Substitutions in a minibinder for an archaeal zinc-ribbon 15 protein

The site posed a problem of mixed chemistry: aromatic and aliphatic side chains, which favor burial away from water, lay along strands and loops near charged groups, which are costly to bury without a partner. It belonged to a zinc-ribbon 15 domain-containing protein from Candidatus Pacearchaeota, and the sequence used may be one domain of that protein.

Target sequence: MFFIFGWGHRNIKNFGQTLVQKCHVCSHISHFSLVRTRDWFTLFFIPIFPYETKYYLECPVCRNAFELEDEGNIEKLKEIAELIEKFDNKEVTKKELNKQYKILVKGLEKEEKREDEGDD

Starting design, a helical minibinder of 92 residues: DEEELEKLFGKEVLEIIVEIMVEGIKIMAEKGKSVYQVIDAVEDVAESEYKKVRKLGKLLLKLIKKHEGKGSDKEVLYSAAEDFEKEAKKLQ

Co-folded model of the target and the binder:
Amino acid sequence: MFFIFGWGHRNIKNFGQTLVQKCHVCSHISHFSLVRTRDWFTLFFIPIFPYETKYYLECPVCRNAFELEDEGNIEKLKEIAELIEKFDNKEVTKKELNKQYKILVKGLEKEEKREDEGDD
Amino acid sequence: DEEELEKLFGKEVLEIIVEIMVEGIKIMAEKGKSVYQVIDAVEDVAESEYKKVRKLGKLLLKLIKKHEGKGSDKEVLYSAAEDFEKEAKKLQ
Repeated sequence: MFFIFGWGHRNIKNFGQTLVQKCHVCSHISHFSLVRTRDWFTLFFIPIFPYETKYYLECPVCRNAFELEDEGNIEKLKEIAELIEKFDNKEVTKKELNKQYKILVKGLEKEEKREDEGDD
Repeated sequence: DEEELEKLFGKEVLEIIVEIMVEGIKIMAEKGKSVYQVIDAVEDVAESEYKKVRKLGKLLLKLIKKHEGKGSDKEVLYSAAEDFEKEAKKLQ
């Protein structure tokens, strides 16, 4: 029987707008998007098992992204994305948005700097 | 068409898919992934567009949840993988 295996099949989910930040690549100030990638092992081009999950903050202007590793920060960023979406859908007021956004941003911890030296 | 691609899934292919899922869970356990992280990823398998993959994903998800809280995350994931391998063979 002939088998066709594959890896690196990537599924991308955009959780929406989060932090307002200045991009160090393009210098624009914008809402960075929280993005999740899942890489799948495939058999006969069918996704079988998700062997890698990564989260990024992505600049919407230049698409430069940096990887997030802190699970607590990732969860808070998901909450920020949901909060902004609720505001856009008129489910919360601007006052409530600003209050909750400030609380969530204060709860974020600095991402640990790590040099990528090779294979992951 | 997803149904047409899945017609390639005879008994031998399904056995290989089960082995991939078993080894995938064990690798995640060895990398120190939490039961929560694994459940989150396996939920995407349980929602697969491909019927046979979806059924295996739902079984795997059920067995991880059955073992949840009965040991360390690594022990839970290994126990679930072993149960999954046994139960998945009954579906053939």

Every complex was modeled and every binding outcome predicted from those models, with nothing measured. Each mutant was made from the best design so far, called the template, and compared with it.

L5W was worth a look, because it did not move predicted binding. In the binder's first helix, L5 had rested against target I46. The larger tryptophan kept that contact and reached target F44, while binder V13 lost its contact with F44, so gain and loss may have canceled. The starting design remained the template.

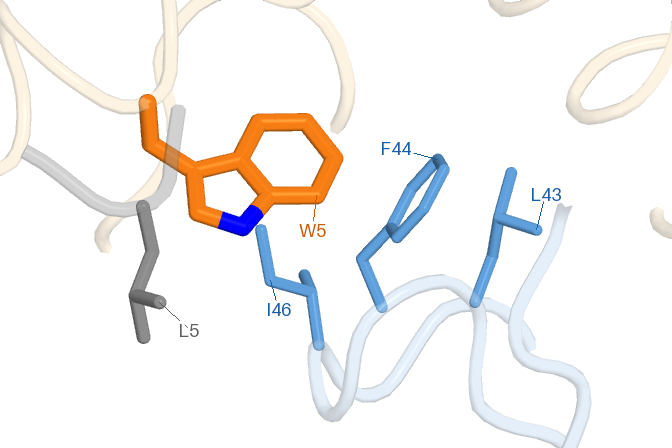
L5W beside target L43, F44 and I46, with the old side chain gray, the new one orange and target residues blue. In every panel, a dashed line is a polar contact in that particular model; a bond that most other predictions lack is treated as absent in the text.

Grafting L8V onto the template left its predicted grip unchanged. L8, also in the first helix, had leaned on target F44, whereas the shorter valine made no lasting contact. The leucine's contact therefore seemed dispensable, but the substitution offered no gain and was not kept.

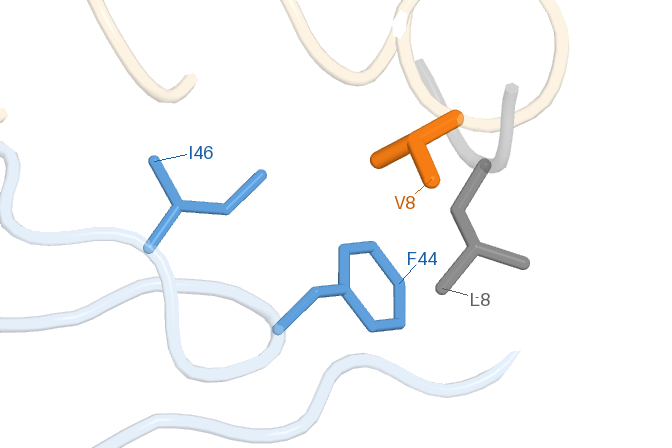
L8V with target F44 and I46.

When A41Y was introduced, the computed verdict for binding was no change. In the third helix, alanine had only grazed target R38 and P50. Tyrosine lay against target P50, E52 and T53 and hydrogen-bonded to T53, including its backbone, while binder V42 and V45 gained contact with target F49. The contacts did not explain why this richer interface brought no benefit, and A41 stayed.

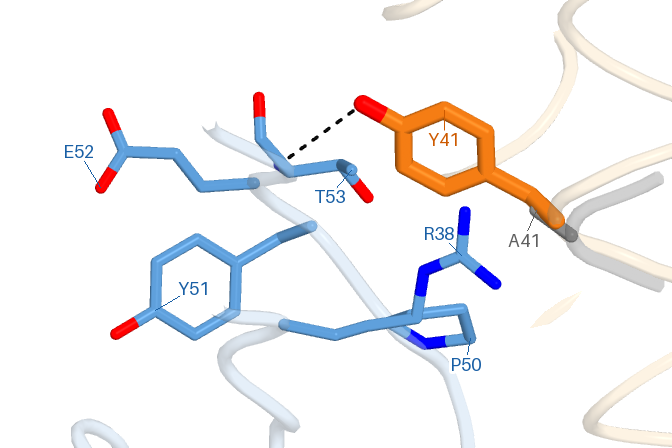
A41Y with target R38, P50, E52 and T53.

The combination of M21W, A41Y and D44E was worth a look, because it severely impaired predicted binding. In the template, M21 of the second helix touched target I48 and F49, and D44 of the third formed salt bridges with target R36 and R38. The mutant could not be placed reliably on the target and was dropped. Since A41Y alone had been tolerated, the bulky tryptophan, the longer acid or the combination was the likelier cause.

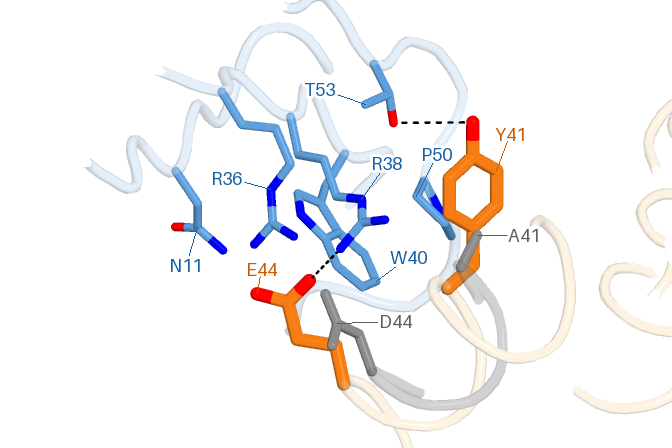
D44E and A41Y with target R36, R38, W40, P50 and T53.

Grafting Y36K onto the template improved its predicted grip. Both side chains at this third-helix position only brushed target E75, and elsewhere binder I16 gained contact with target F5. A positive charge near the glutamate may have helped, although no salt bridge appeared. This mutant became the template.

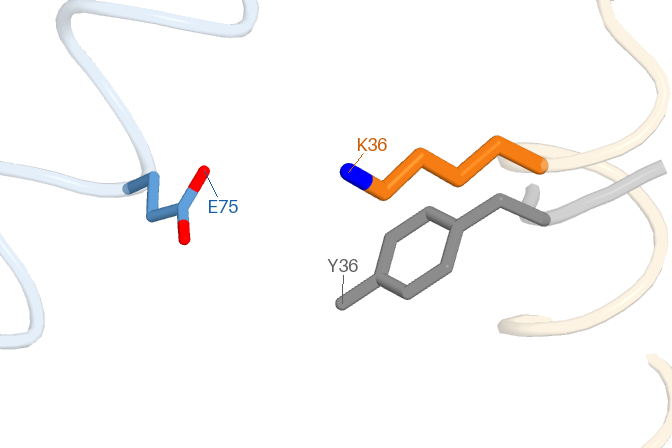
Y36K beside target E75.

When I17V, I25V and M28L were introduced, the predicted verdict was improvement. All lay in the second helix. V17 kept contact with target I48 but gave up target L43, which binder I16 picked up. V25 still met target F49, and L28 met target F49 and Y51 as methionine had. Binder K31 also gained a hydrogen bond to the backbone of target Y51. More compact nonpolar side chains may have let the helix settle better against the strand, though no single substitution could be credited. All three joined Y36K in the template.

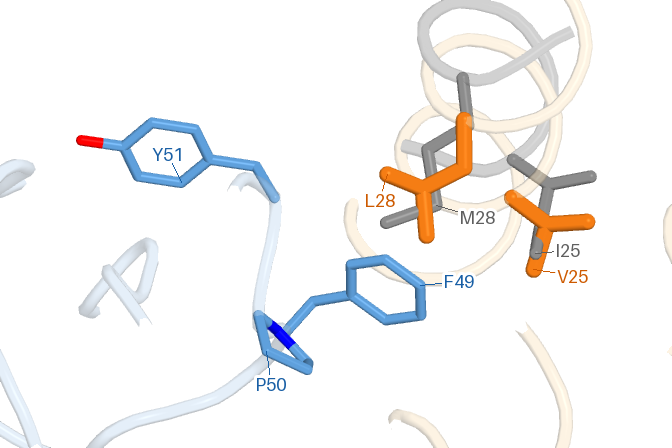
M28L and I25V with target F49, P50 and Y51.

The mutant with I16V, E82D and D83E merited a look, because modeled binding stayed about the same. In the second helix, valine preserved the contacts of I16 with target F3, F5 and L43, suggesting that the extra carbon was unnecessary. The fifth-helix substitutions conserved charge and had no regular target contact before or after. None was carried forward.

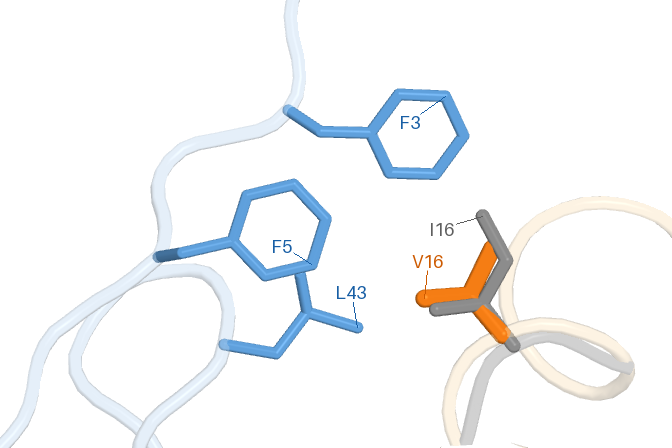
I16V with target F3, F5 and L43.

Grafting G10N, E23I and D83E onto the template did not alter its expected grip. In the loop after the first helix, asparagine came lightly against target M1, where glycine had made no lasting contact. Binder positions 23 and 83, in the second and fifth helices, stayed off the interface, which plausibly explained the lack of effect. The template stood.

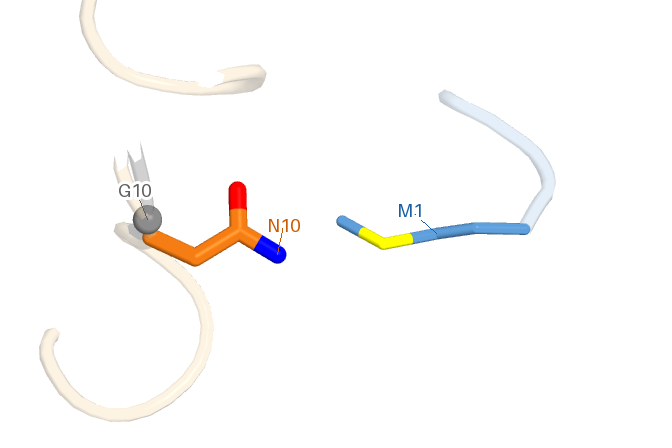
G10N beside target M1.

With F9L introduced, the computed verdict was no change. Leucine lay against target I46 just as phenylalanine had, so this binder loop position apparently needed no aromatic ring to cover an aliphatic partner. F9 was retained.

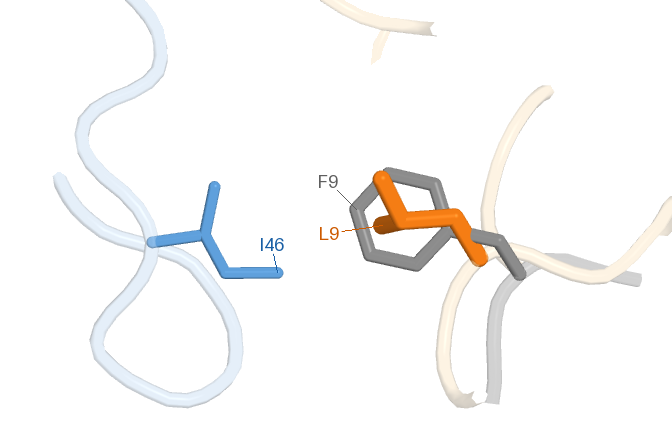
F9L beside target I46.

G10N, V13S and K31R together were worth a look, because they did not shift predicted binding. N10 again grazed target M1. In the second helix, V13 had packed against target F44, while the small, polar serine only skimmed target F3, L43 and F44. Further along that helix, arginine kept the hydrogen bond from K31 to the backbone of target Y51 but lacked its salt bridge with target E52. These losses seemed affordable, at least in combination, and the template was unchanged.

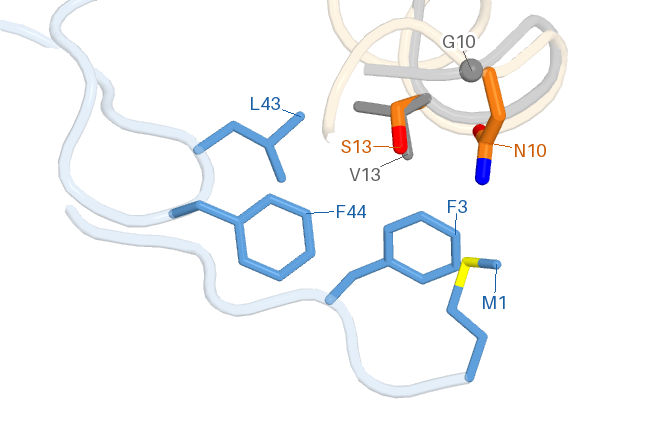
V13S and G10N with target M1, F3, L43 and F44.

Grafting L8F, M21S and A41M onto the template left its modeled grip much as it was. F8 kept the leucine's contact with target F44, though binder V13 lost its own. S21 still met target F49 but no longer target I48, and M41 reached beyond the alanine to rest on target R38, P50, E52 and T53. Added packing may have offset lost packing, or each change may have mattered little. None was adopted.

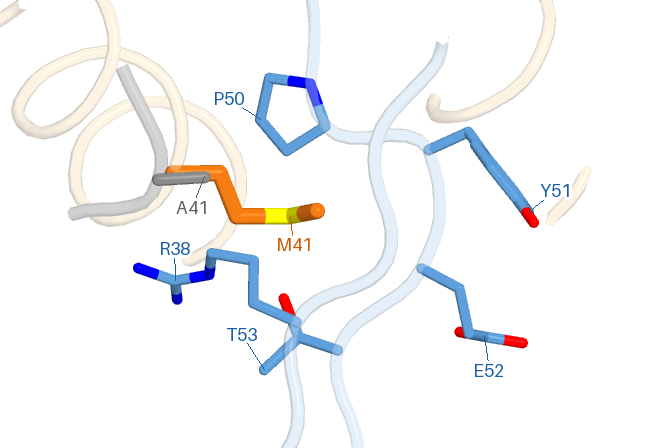
A41M with target R38, P50, E52 and T53.

When V42K, D44Q and L60A were introduced, the predicted verdict was severe impairment. In the template's third helix, V42 had lain against target F49, and D44 had paired with target R36 and R38 while touching target W40. L60, in the fourth helix, had just grazed F49. No dependable arrangement of the complex emerged, so new contacts could not be read. A charge in a nonpolar patch, loss of the acid facing the arginines, or poorer packing within the binder could each have contributed. The mutant was discarded.

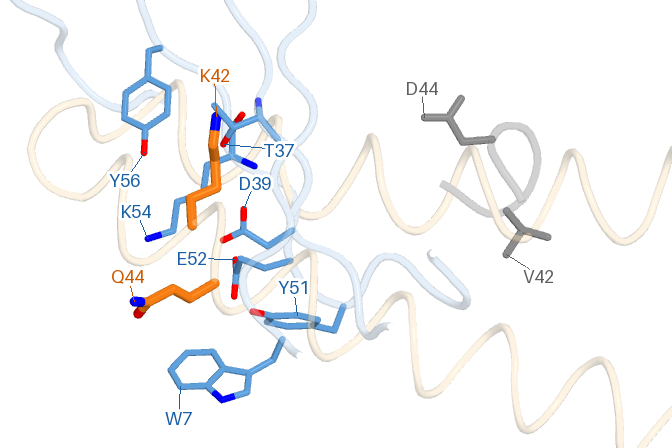
D44Q and V42K, with the mutant overlaid on the template's pose, near target T37, D39, Y51 and E52.

L5V deserved a look, because it left predicted binding about level. Valine only just reached target I46, against which leucine had packed. With both a larger and a smaller side chain tolerated, this first-helix position appeared insensitive to size. L5 stayed.

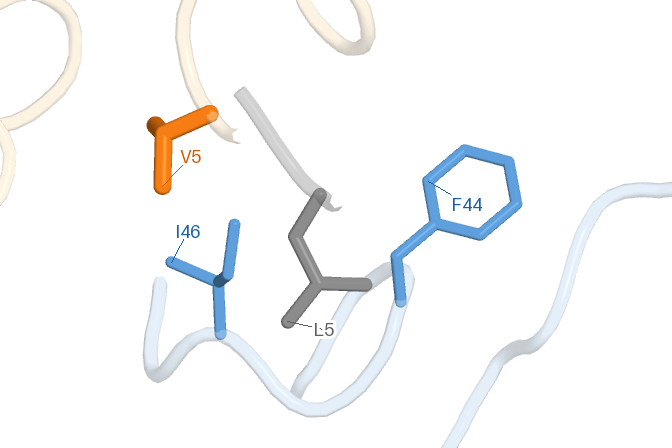
L5V with target F44 and I46.

Grafting G24Y, V25W and D40W onto the template greatly loosened its predicted grip. In the second helix, Y24 covered target F49 and Y51, where glycine had scarcely met F49, but W25 lost the valine's contact with F49. In the third helix, W40 exchanged the aspartate's salt bridge to target R38 for a backbone hydrogen bond, and lay against target Y55, I74 and E75.

Other contacts shifted too. Binder S34 hydrogen-bonded to target E71 and binder K36 paired with target E75, while binder V13 moved from target F44 to F3 and binder I16 lost target F5 and L43. The large rings may have pushed the binder out of register, though their effects could not be separated from each other or from the lost charge. The template was kept.

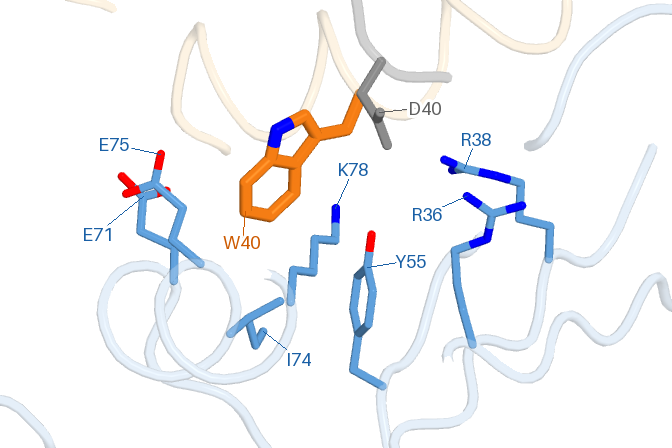
D40W with target R38, Y55, I74 and E75.

When G10N was introduced alone, the computed verdict was no change. As in the earlier combinations, the loop asparagine added only a glancing contact with target M1, probably too slight to matter. Glycine was retained.

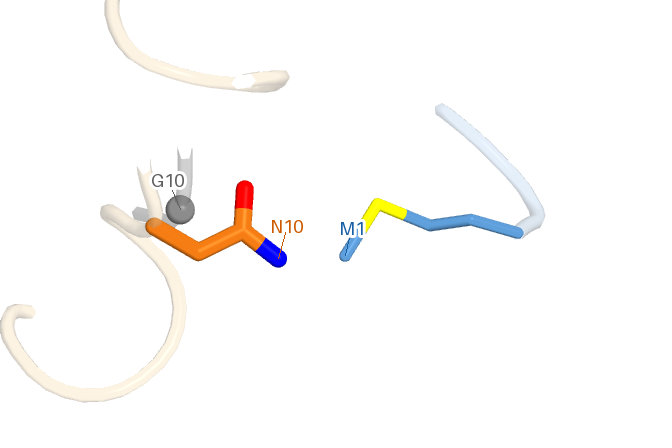
G10N with target M1.

V45L was worth a look, because it did not move expected binding. In the third helix, leucine kept the valine's contact with target W40 but traded target P50 for I48. Binder F9 gained target L43 and F44, and binder S34 hydrogen-bonded to target E71. Meanwhile binder I16 lost target L43, binder M21 lost target I48, and binder K31 lost its bond to the backbone of target Y51. The contacts seemed redistributed without net benefit, and V45 stayed.

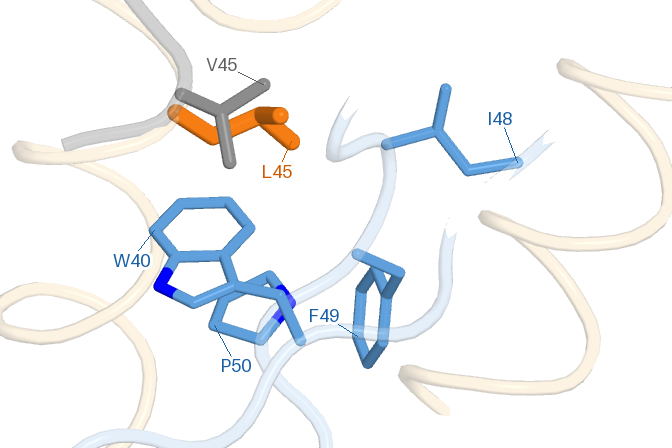
V45L with target W40, I48, F49 and P50.

Grafting K31Q onto the template left its predicted grip unchanged. The neutral glutamine preserved the hydrogen bond to the backbone of target Y51 but gave up the salt bridge with target E52, while binder S34 gained a hydrogen bond to target E71. As in the mutant containing K31R, that salt bridge appeared dispensable. K31 was retained.

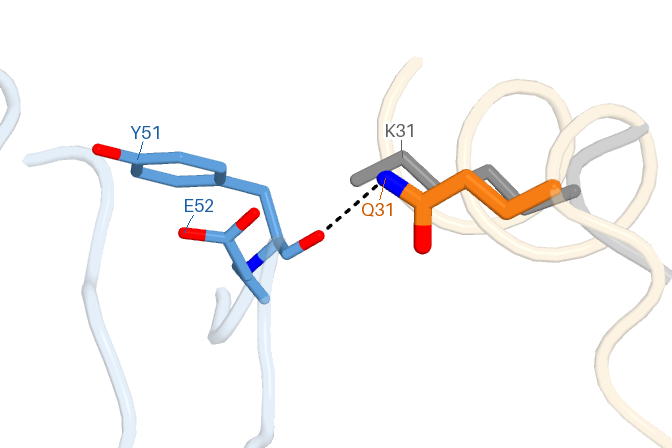
K31Q with target Y51 and E52.

The best design overall carried I17V, I25V, M28L and Y36K. It was predicted to bind better than the starting design, and its interface was modeled with confidence.

Final sequence: DEEELEKLFGKEVLEIVVEIMVEGVKILAEKGKSVKQVIDAVEDVAESEYKKVRKLGKLLLKLIKKHEGKGSDKEVLYSAAEDFEKEAKKLQ

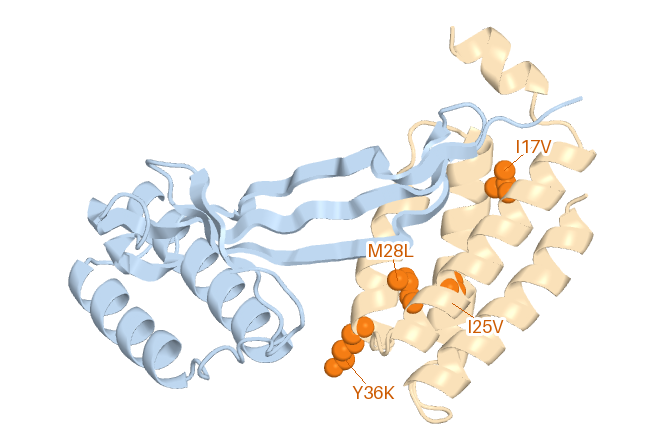
The final complex, with the target pale blue, the binder pale orange and side chains that differ from the start as orange spheres.

The predictions favored a nonpolar face of moderately sized side chains on the binder's second helix. There, I16, V17, I20, M21, V25, I27 and L28 together covered target F3, F5, F41, L43, I48, F49 and Y51, and binder V42 and V45 extended the patch over target F49, W40 and P50. The favored polar arrangement placed aspartates at binder positions 40 and 44 against the target's arginines, a lysine at 36 near target E75, and a hydrogen-bonding side chain at 31 by the backbone of target Y51. The binder's first helix and following loop tolerated varied side chains, and larger residues at position 41 added contacts without evident gain.

The predictions disfavored combinations that put large aromatics at binder positions 21, 24 or 25, or a charge at 42 together with a smaller residue at 60. Every severely impaired mutant had also replaced D40 or D44. Although neither acid was tested alone, the course the predictions best supported was to keep both aspartates and keep the nonpolar face compact.